Nanobody design against a Planomonospora parontospora anti-sigma factor antagonist

The target was an anti-sigma factor antagonist from Planomonospora parontospora, or possibly one domain of it. Its site combined a helical face, bearing both hydrophobic and charged side chains, with neighbouring strands and loops.

Target sequence: MAWANPPGSGTLSVLTGLRGAVVIVRPTGELTMSTAPYFRTRLEQAAVFNTPPRVVVDTEEITFCDSAGLDVLTAVLHEIERGGGRLVLSGRNDRLLRILKTTGMDGRLQPYATTEDAVSHLAAFE

Starting nanobody sequence: QVQLVETGGGLVQPGGSLRLSCAASGFTFSDSSMGWARQVPGKGLEWVSYIFPDGNALYQDSVKGRFTISRDNAKSTVYLQMNSLKPEDTAVYYCATGKRLGGPFRVEFSWGQGTQVTVSS

Folding the sequences together gives this model.
Amino acid sequence: MAWANPPGSGTLSVLTGLRGAVVIVRPTGELTMSTAPYFRTRLEQAAVFNTPPRVVVDTEEITFCDSAGLDVLTAVLHEIERGGGRLVLSGRNDRLLRILKTTGMDGRLQPYATTEDAVSHLAAFE
Amino acid sequence: QVQLVETGGGLVQPGGSLRLSCAASGFTFSDSSMGWARQVPGKGLEWVSYIFPDGNALYQDSVKGRFTISRDNAKSTVYLQMNSLKPEDTAVYYCATGKRLGGPFRVEFSWGQGTQVTVSS
Repeated sequence: MAWANPPGSGTLSVLTGLRGAVVIVRPTGELTMSTAPYFRTRLEQAAVFNTPPRVVVDTEEITFCDSAGLDVLTAVLHEIERGGGRLVLSGRNDRLLRILKTTGMDGRLQPYATTEDAVSHLAAFE
Repeated sequence: QVQLVETGGGLVQPGGSLRLSCAASGFTFSDSSMGWARQVPGKGLEWVSYIFPDGNALYQDSVKGRFTISRDNAKSTVYLQMNSLKPEDTAVYYCATGKRLGGPFRVEFSWGQGTQVTVSS
């Protein structure tokens, strides 16, 4: 096996990319207590890339998210905003949207329909 | 004192290749993120690629698939392999390292002097 998942990644993989000054983070799999530390690390890496941070989390391939997964998203969002940055969600994910509504977070974390829409928003924001 | 010295720039024809090197000193290289940014005359800096200590890399969409960033911790050196070069890749390329400051997601970057890459017939 030439490549193995990093410790703490469990059933989650994360792709990252750049569009201008915006970092796109695309998790695939489950956001849970066991994968939350790995997800947090990858979001923190994306957030230190620019000052202020501009991050899009593409949610389309998230297959499961519990309260631990949501806590990571909200904690990193808060930290990014304290630094003058922005973190937004993108992609179609009806299951995640339901969780956001149930927890009252849909006002802060309403996903953009597409990653391109989210990137355009962050590019115009400053 | 952080020092970053870029080499490997030059004149190349479209479709050609260059490999940039950045020799680093004055900090713990293996714990640091390293990156490349470029500046086209009359435009601002644009990040090209960035590599974290764990080996994960980011690429600007316009270079993804053509450029590869890598690091050699034993030599305290980061590289940018640039293939399938286009005239729009013409720029001064700067090596950078980010030092995390206190507070949420604050990073101070140190920059090299730059190396010119010119892609022209």

Residues are numbered sequentially along each chain, not by an antibody scheme. The structures and binding effects described here, however plausible, were computed and not measured. Each mutant was made from the best design so far, the incumbent, and compared with it.

Mutant 1. N56F replaced a CDR2 asparagine that lay against target R42. Introduced into the starting design, it produced essentially no net change in predicted binding. The ring kept R42 and reached target T16, while binder D54 gained a salt bridge to R42. These additions apparently counted for little, and the starting design remained the incumbent.

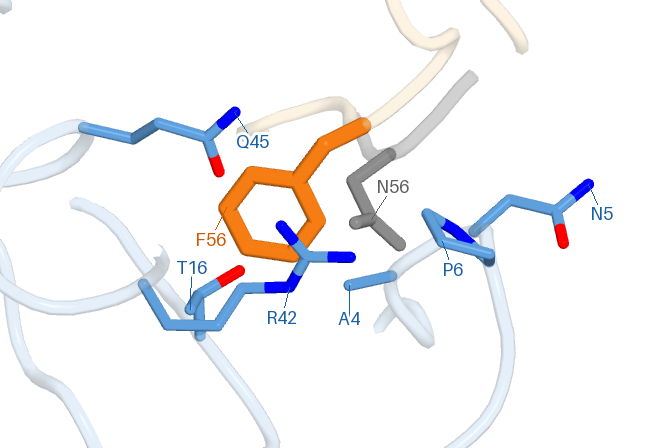
N56F near target T16, R42 and Q45, with the old side chain in gray, the new one in orange and target residues in blue. Throughout, dashed lines are the polar contacts of just the one model drawn; the discussion ignores those that don't recur across predictions.

Mutant 2. D54E+L58K+R100K+F109Y altered CDR2 and CDR3. Binder D54 had hydrogen-bonded to target Q45, L58 had rested on target T16 and F49, R100 had met target V48, and F109 had grazed target V48 and F49. Given these substitutions, binding was expected to be greatly diminished, and they were dropped. No reliable complex emerged. Placing a charged lysine against target F49 was a plausible cause, though it was not tested alone.

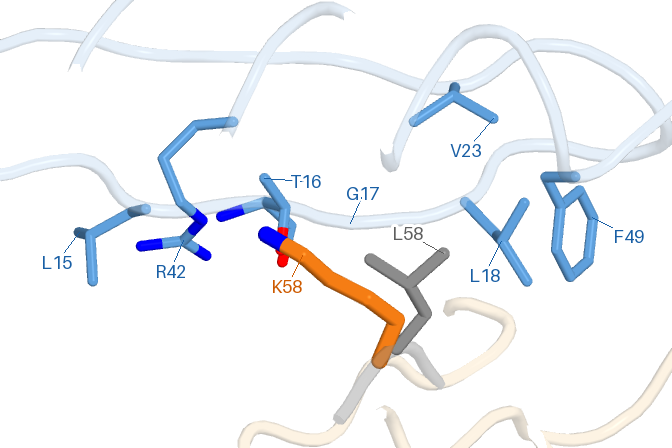
L58K, laid onto the earlier design's pose, near target T16, L18, V23 and F49.

Mutant 3. L58F exchanged the CDR2 leucine on target T16 and F49 for an aromatic residue. According to the prediction, it made the binder far better at holding the target, and the mutant became the incumbent. F58 kept the old contacts and added target L18, V23, Q45 and A46. Binder F52 also gained target V48 and F49, and binder W47 bonded to the F49 backbone, although CDR3 lost some packing. The larger, flat side chain probably filled a mostly hydrophobic space between strands and helix that leucine had only partly occupied.

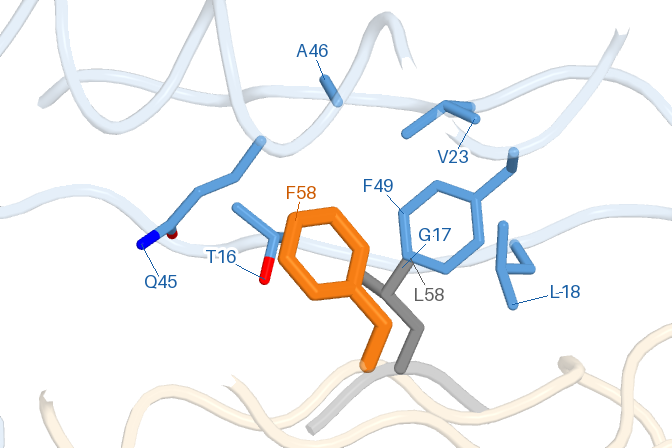
L58F among target T16, L18, V23, Q45, A46 and F49.

Mutant 4. N56F was now made alongside F58, where the asparagine touched target R42 and hydrogen-bonded to target Q45. Against the target, this mutant was predicted to perform better than the incumbent, and it was carried forward. F56 again lay on target T16 and R42. Binder P104 regained target R82, while binder Q60 lost its contacts with target L18 and G20. Because the same substitution had been neutral alongside L58, its value seemed to depend on F58, perhaps because the two rings packed jointly around target T16.

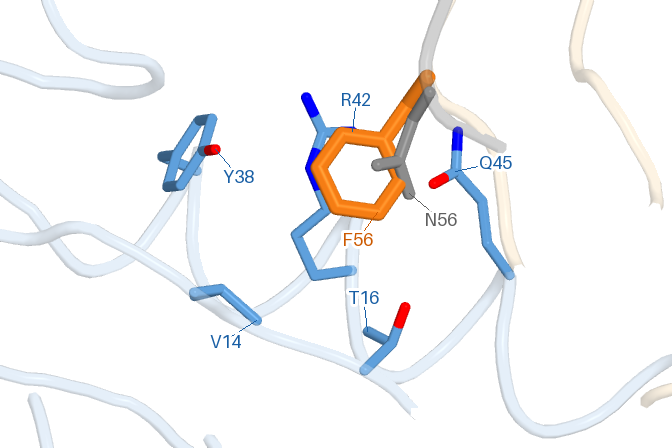
N56F near target V14, T16, Y38, R42 and Q45.

Mutant 5. D31S+Y50I+A57I+R106S spanned all three CDRs. Binder Y50 had packed against target F49, A57 and R106 had only brushed target T16 and T51 respectively, and D31 had made no lasting contact. The likely effect was stronger binding, as modelled, and all four substitutions entered the incumbent. I50 kept target F49, the I57 backbone bonded to target N5, and neither serine engaged the target. Binder F56 and Y59 reached target P6 and W3 respectively, though Y59 lost its backbone bond to target L18. Closer engagement of the target's N-terminal loop may have helped, but no single substitution could be credited.

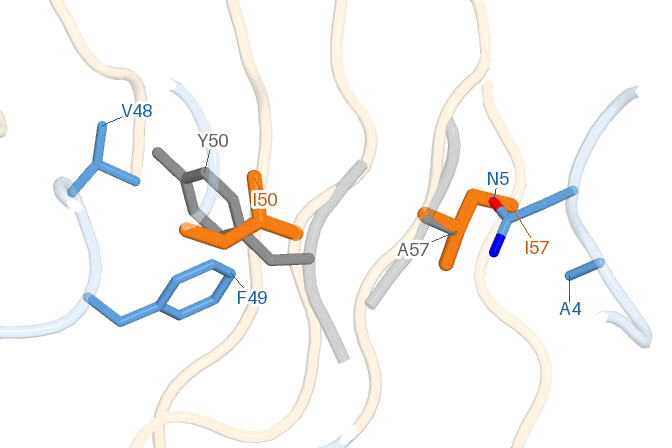
A57I+Y50I with target A4, N5, V48 and F49.

Mutant 6. I50Y+I57A+G98N+F109H reversed two CDR2 substitutions and altered CDR3. Binder I50 had touched target F49, I57 had bonded to target N5, F109 had rested on target V48, and G98 had lacked a steady partner. Introduced into the incumbent, the set produced a loss in predicted binding and was not kept. The A57 backbone bonded to target T16 instead, while N98 and H109 only skimmed the surface. Y50 still met target F49, but binder W47 lost its bond to that residue's backbone, and binder F52 lost target V48 and F49. A looser hold on this end of the helix may have outweighed contacts regained elsewhere.

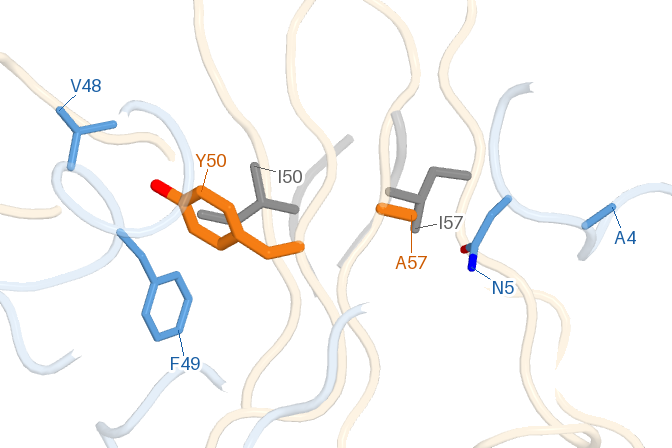
I57A+I50Y with target A4, N5, V48 and F49.

Mutant 7. F52R replaced the CDR2 ring lying across target Q45, V48 and F49. Given this substitution, the expected binding was sharply diminished, so F52 stayed. The mutant could not be placed on the target with confidence. As the only change, it suggested that this largely nonpolar patch suited an aromatic face much better than a flexible, charged side chain.

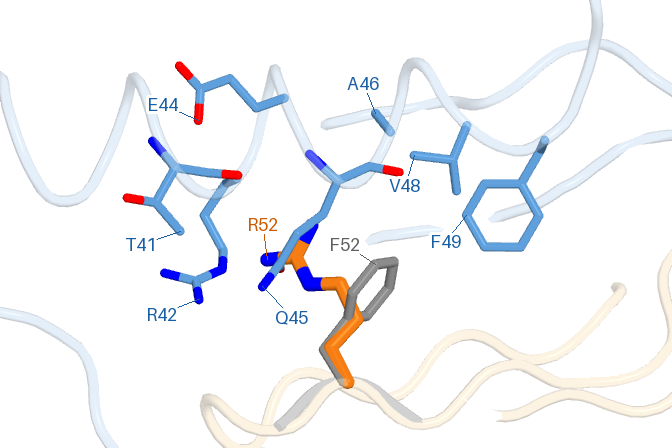
F52R, laid onto the earlier design's pose, near target Q45, V48 and F49.

Mutant 8. F56N+I57A+F58L+E108K restored three starting residues and reversed a CDR3 charge that had no steady target partner. Binder F56 had covered target N5, P6, T16 and R42, I57 had bonded to N5, and F58 had sat between strands and helix. According to the prediction, the set made the binder far worse at holding the target, and it was discarded. L58 reached only target T16 and F49, N56 met target R42 and Q45, and A57 made no stable contact. Loss of aromatic packing was the likeliest explanation, although the four effects were not separated.

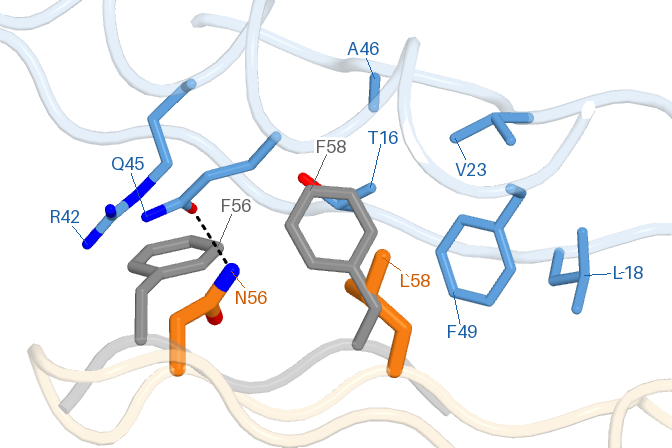
F58L+F56N among target T16, L18, V23, R42, Q45 and F49.

Mutant 9. D54L+R100Y+P104D+F105G changed both charged and packing positions. Binder D54 had paired with target R42 and bonded to target Q45, R100 had formed a salt bridge with target E44, and P104 had leaned on E44. Binder F105 had nestled among target E44, A47, V76, E79 and I80. The mutant was predicted to perform far worse than the incumbent and was set aside. With no trustworthy pose, the cause could only be inferred: the set removed salt-bridging groups, deleted a ring lying between helices and put an acid near target E44.

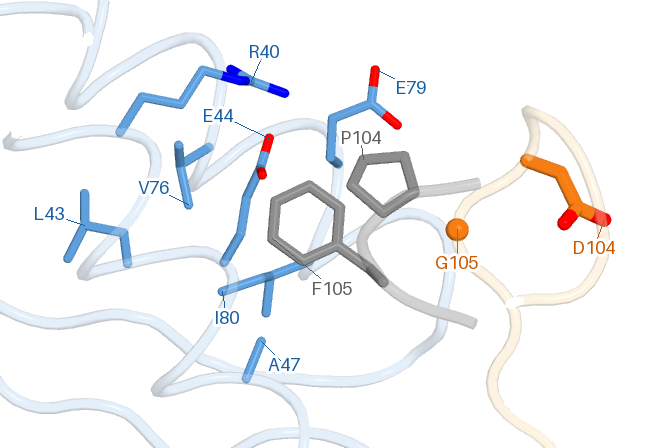
F105G+P104D, laid onto the earlier design's pose, near target E44, A47, V76, E79 and I80.

Mutant 10. D54S+F56Y+I57N+F58Y lay wholly in CDR2. Binder D54 had held target R42 and Q45, F56 and I57 had met the target's N-terminal loop, and F58 had reached target L18, V23 and A46. The likely effect was much weaker binding, as computed, and the incumbent stood. No convincing binding arrangement was found. A hydroxyl at binder position 58 might have been costly to bury, but removal of the D54 charge or the other changes could also have been responsible.

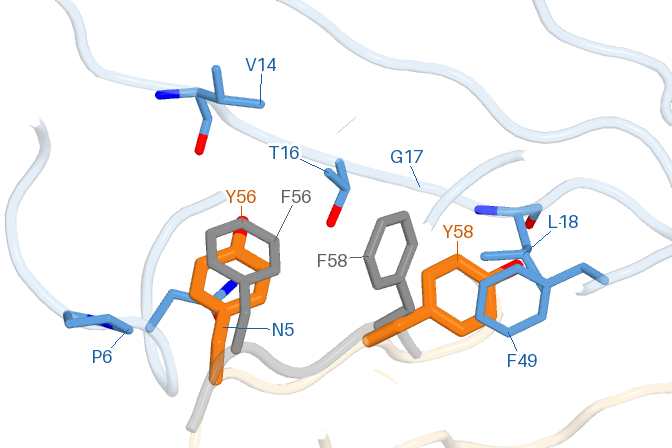
F58Y+F56Y, laid onto the earlier design's pose, near target N5, P6, T16, L18 and F49.

Mutant 11. D54Q+Y59T+F105Q+V107W replaced the binder's partner for target R42 and Q45, the tyrosine on target W3, the ring by target V76 and I80, and the valine on target V48. Introduced into the incumbent, it produced a large loss in predicted binding and was rejected. The pose was too uncertain for contacts to be assigned. Glutamine could neither supply the charge at 54 nor mimic the ring at 105, and tryptophan may have crowded target V48, but their shares in the loss were unknown.

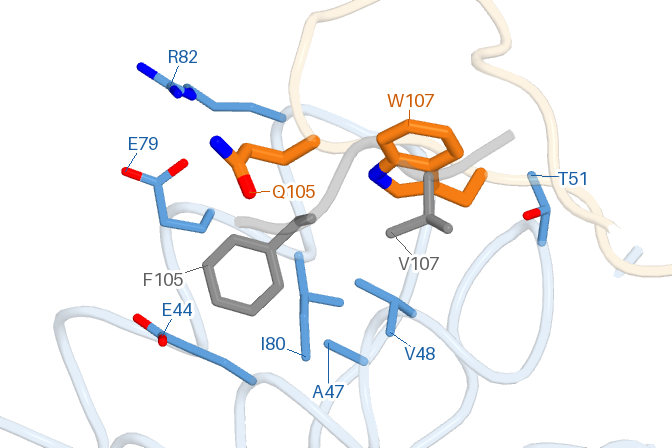
F105Q+V107W with target E44, A47, V48, E79 and I80.

Mutant 12. F56N alone returned asparagine to the position covering target N5, P6, T16 and R42. Given this reversal, binding was expected to be greatly diminished, and F56 was retained. N56 kept target R42 and bonded to target Q45 but no longer reached the others. Binder D54 also lost its salt bridge, and binder F52 lost target F49. Read with mutants 1 and 4, this suggested that the ring had grown more valuable as its surroundings changed, possibly because it now also held the target's N-terminal loop.

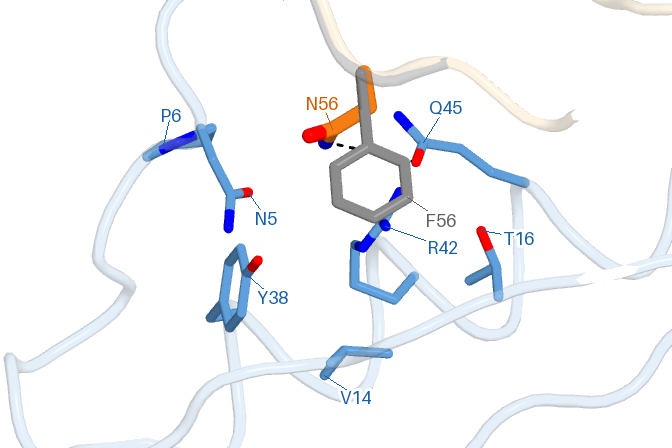
F56N near target N5, P6, T16, R42 and Q45.

Mutant 13. G55A added a methyl group to a CDR2 glycine in glancing contact with target A4, N5 and P6. According to the prediction, it made the binder no better or worse to any clear degree, and the incumbent was unchanged. A55 had no steady partner, and packing against target W3, P6 and R19 was lost elsewhere. Those particular contacts therefore appeared to contribute little.

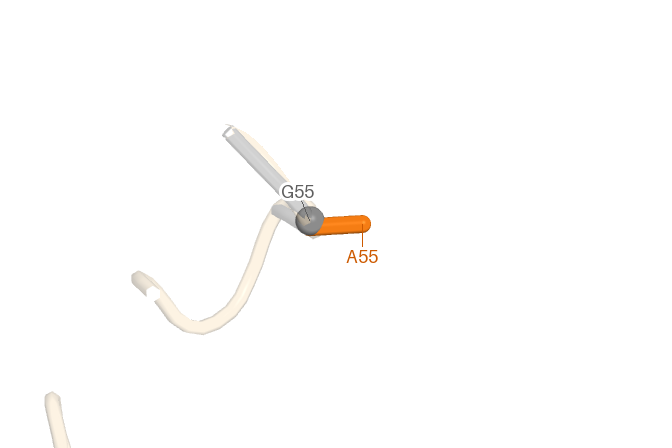
G55A, with no target residue close enough to be drawn.

Mutant 14. I50Y+F58I+E108S+F109Y changed binder I50 on target F49, F58 between strands and helix, F109 on target V48, and the unengaged E108. Against the target, the mutant was modelled as performing far worse than the incumbent, and it was not carried forward. Y50 kept target F49 and Y109 bonded to the backbone of target V48, but I58 touched only target T16 and F49. Its resemblance to L58 pointed to an underfilled space, although F58I was not isolated.

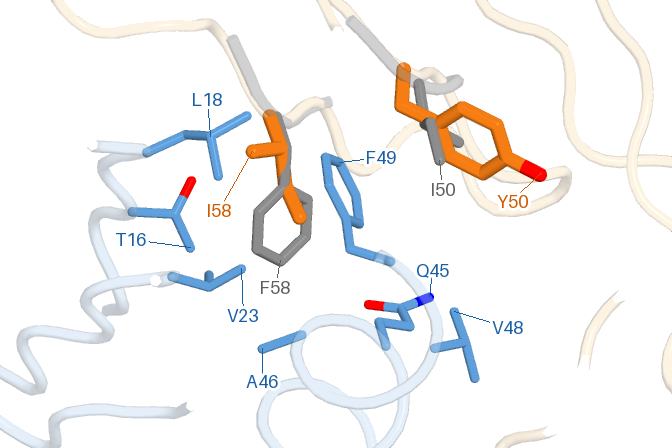
F58I+I50Y among target T16, L18, V23, A46 and F49.

Mutant 15. G55Y+P104I+F105W+V107L enlarged four binder residues. G55 had skirted the target's N-terminal loop, P104 and V107 had rested on target E44 and V48 respectively, and F105 had lain between helices, reaching target I80. The likely effect was far weaker predicted binding, so the incumbent remained. W105 gained a hydrogen bond to target E79 but lost I80, Y55 and I104 made only faint contact, and L107 kept target V48. Binder F58 lost target L18, and binder F109 lost target V48. The extra bulk may have disturbed the fit, but these modest contact changes did not fully explain so large a loss.

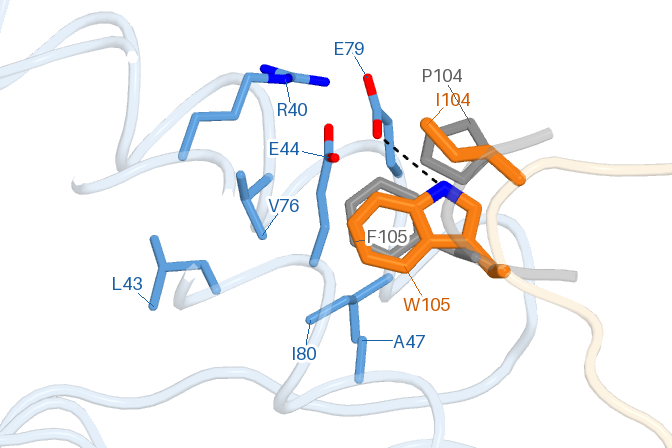
F105W+P104I near target E44, A47, V76, E79 and I80.

The best design overall was mutant 5, which carried D31S+Y50I+N56F+A57I+L58F+R106S relative to the start. It was predicted to bind far better than the starting nanobody, and its interface was modelled with confidence.

Final sequence: QVQLVETGGGLVQPGGSLRLSCAASGFTFSSSSMGWARQVPGKGLEWVSIIFPDGFIFYQDSVKGRFTISRDNAKSTVYLQMNSLKPEDTAVYYCATGKRLGGPFSVEFSWGQGTQVTVSS

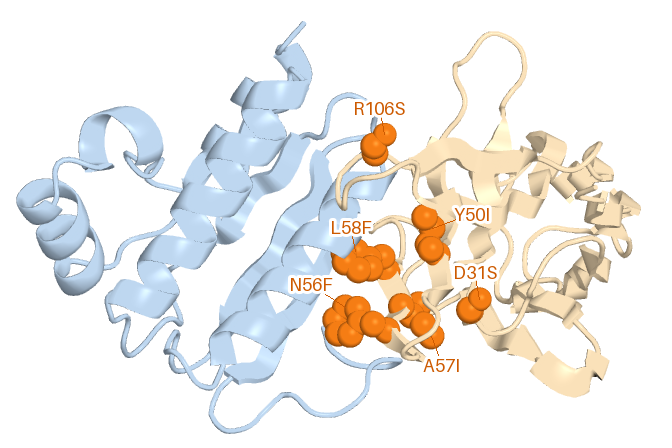
The whole final complex, with the target in pale blue, the binder in pale orange and side chains that differ from the start as orange spheres.

The predictions favored an aromatic CDR2 surface above all. Single substitutions supported phenylalanine at binder 58, between target L18, V23, A46 and F49; at 52, across target Q45, V48 and F49; and, once F58 was present, at 56, over target T16 and R42. They also favored keeping binder F105 between the helices, an acid at 54 for target R42 and arginine at 100 for target E44, although that evidence came only from combined substitutions, as did the support for binder I50 and I57. Binder framework residues W47 and D61 engaged target F49 and R19 respectively but were never varied. The predictions disfavored arginine at 52 and a return to asparagine at 56, along with combinations that put an aliphatic, charged or hydroxyl-bearing side chain at 58, or that removed or enlarged the ring at 105.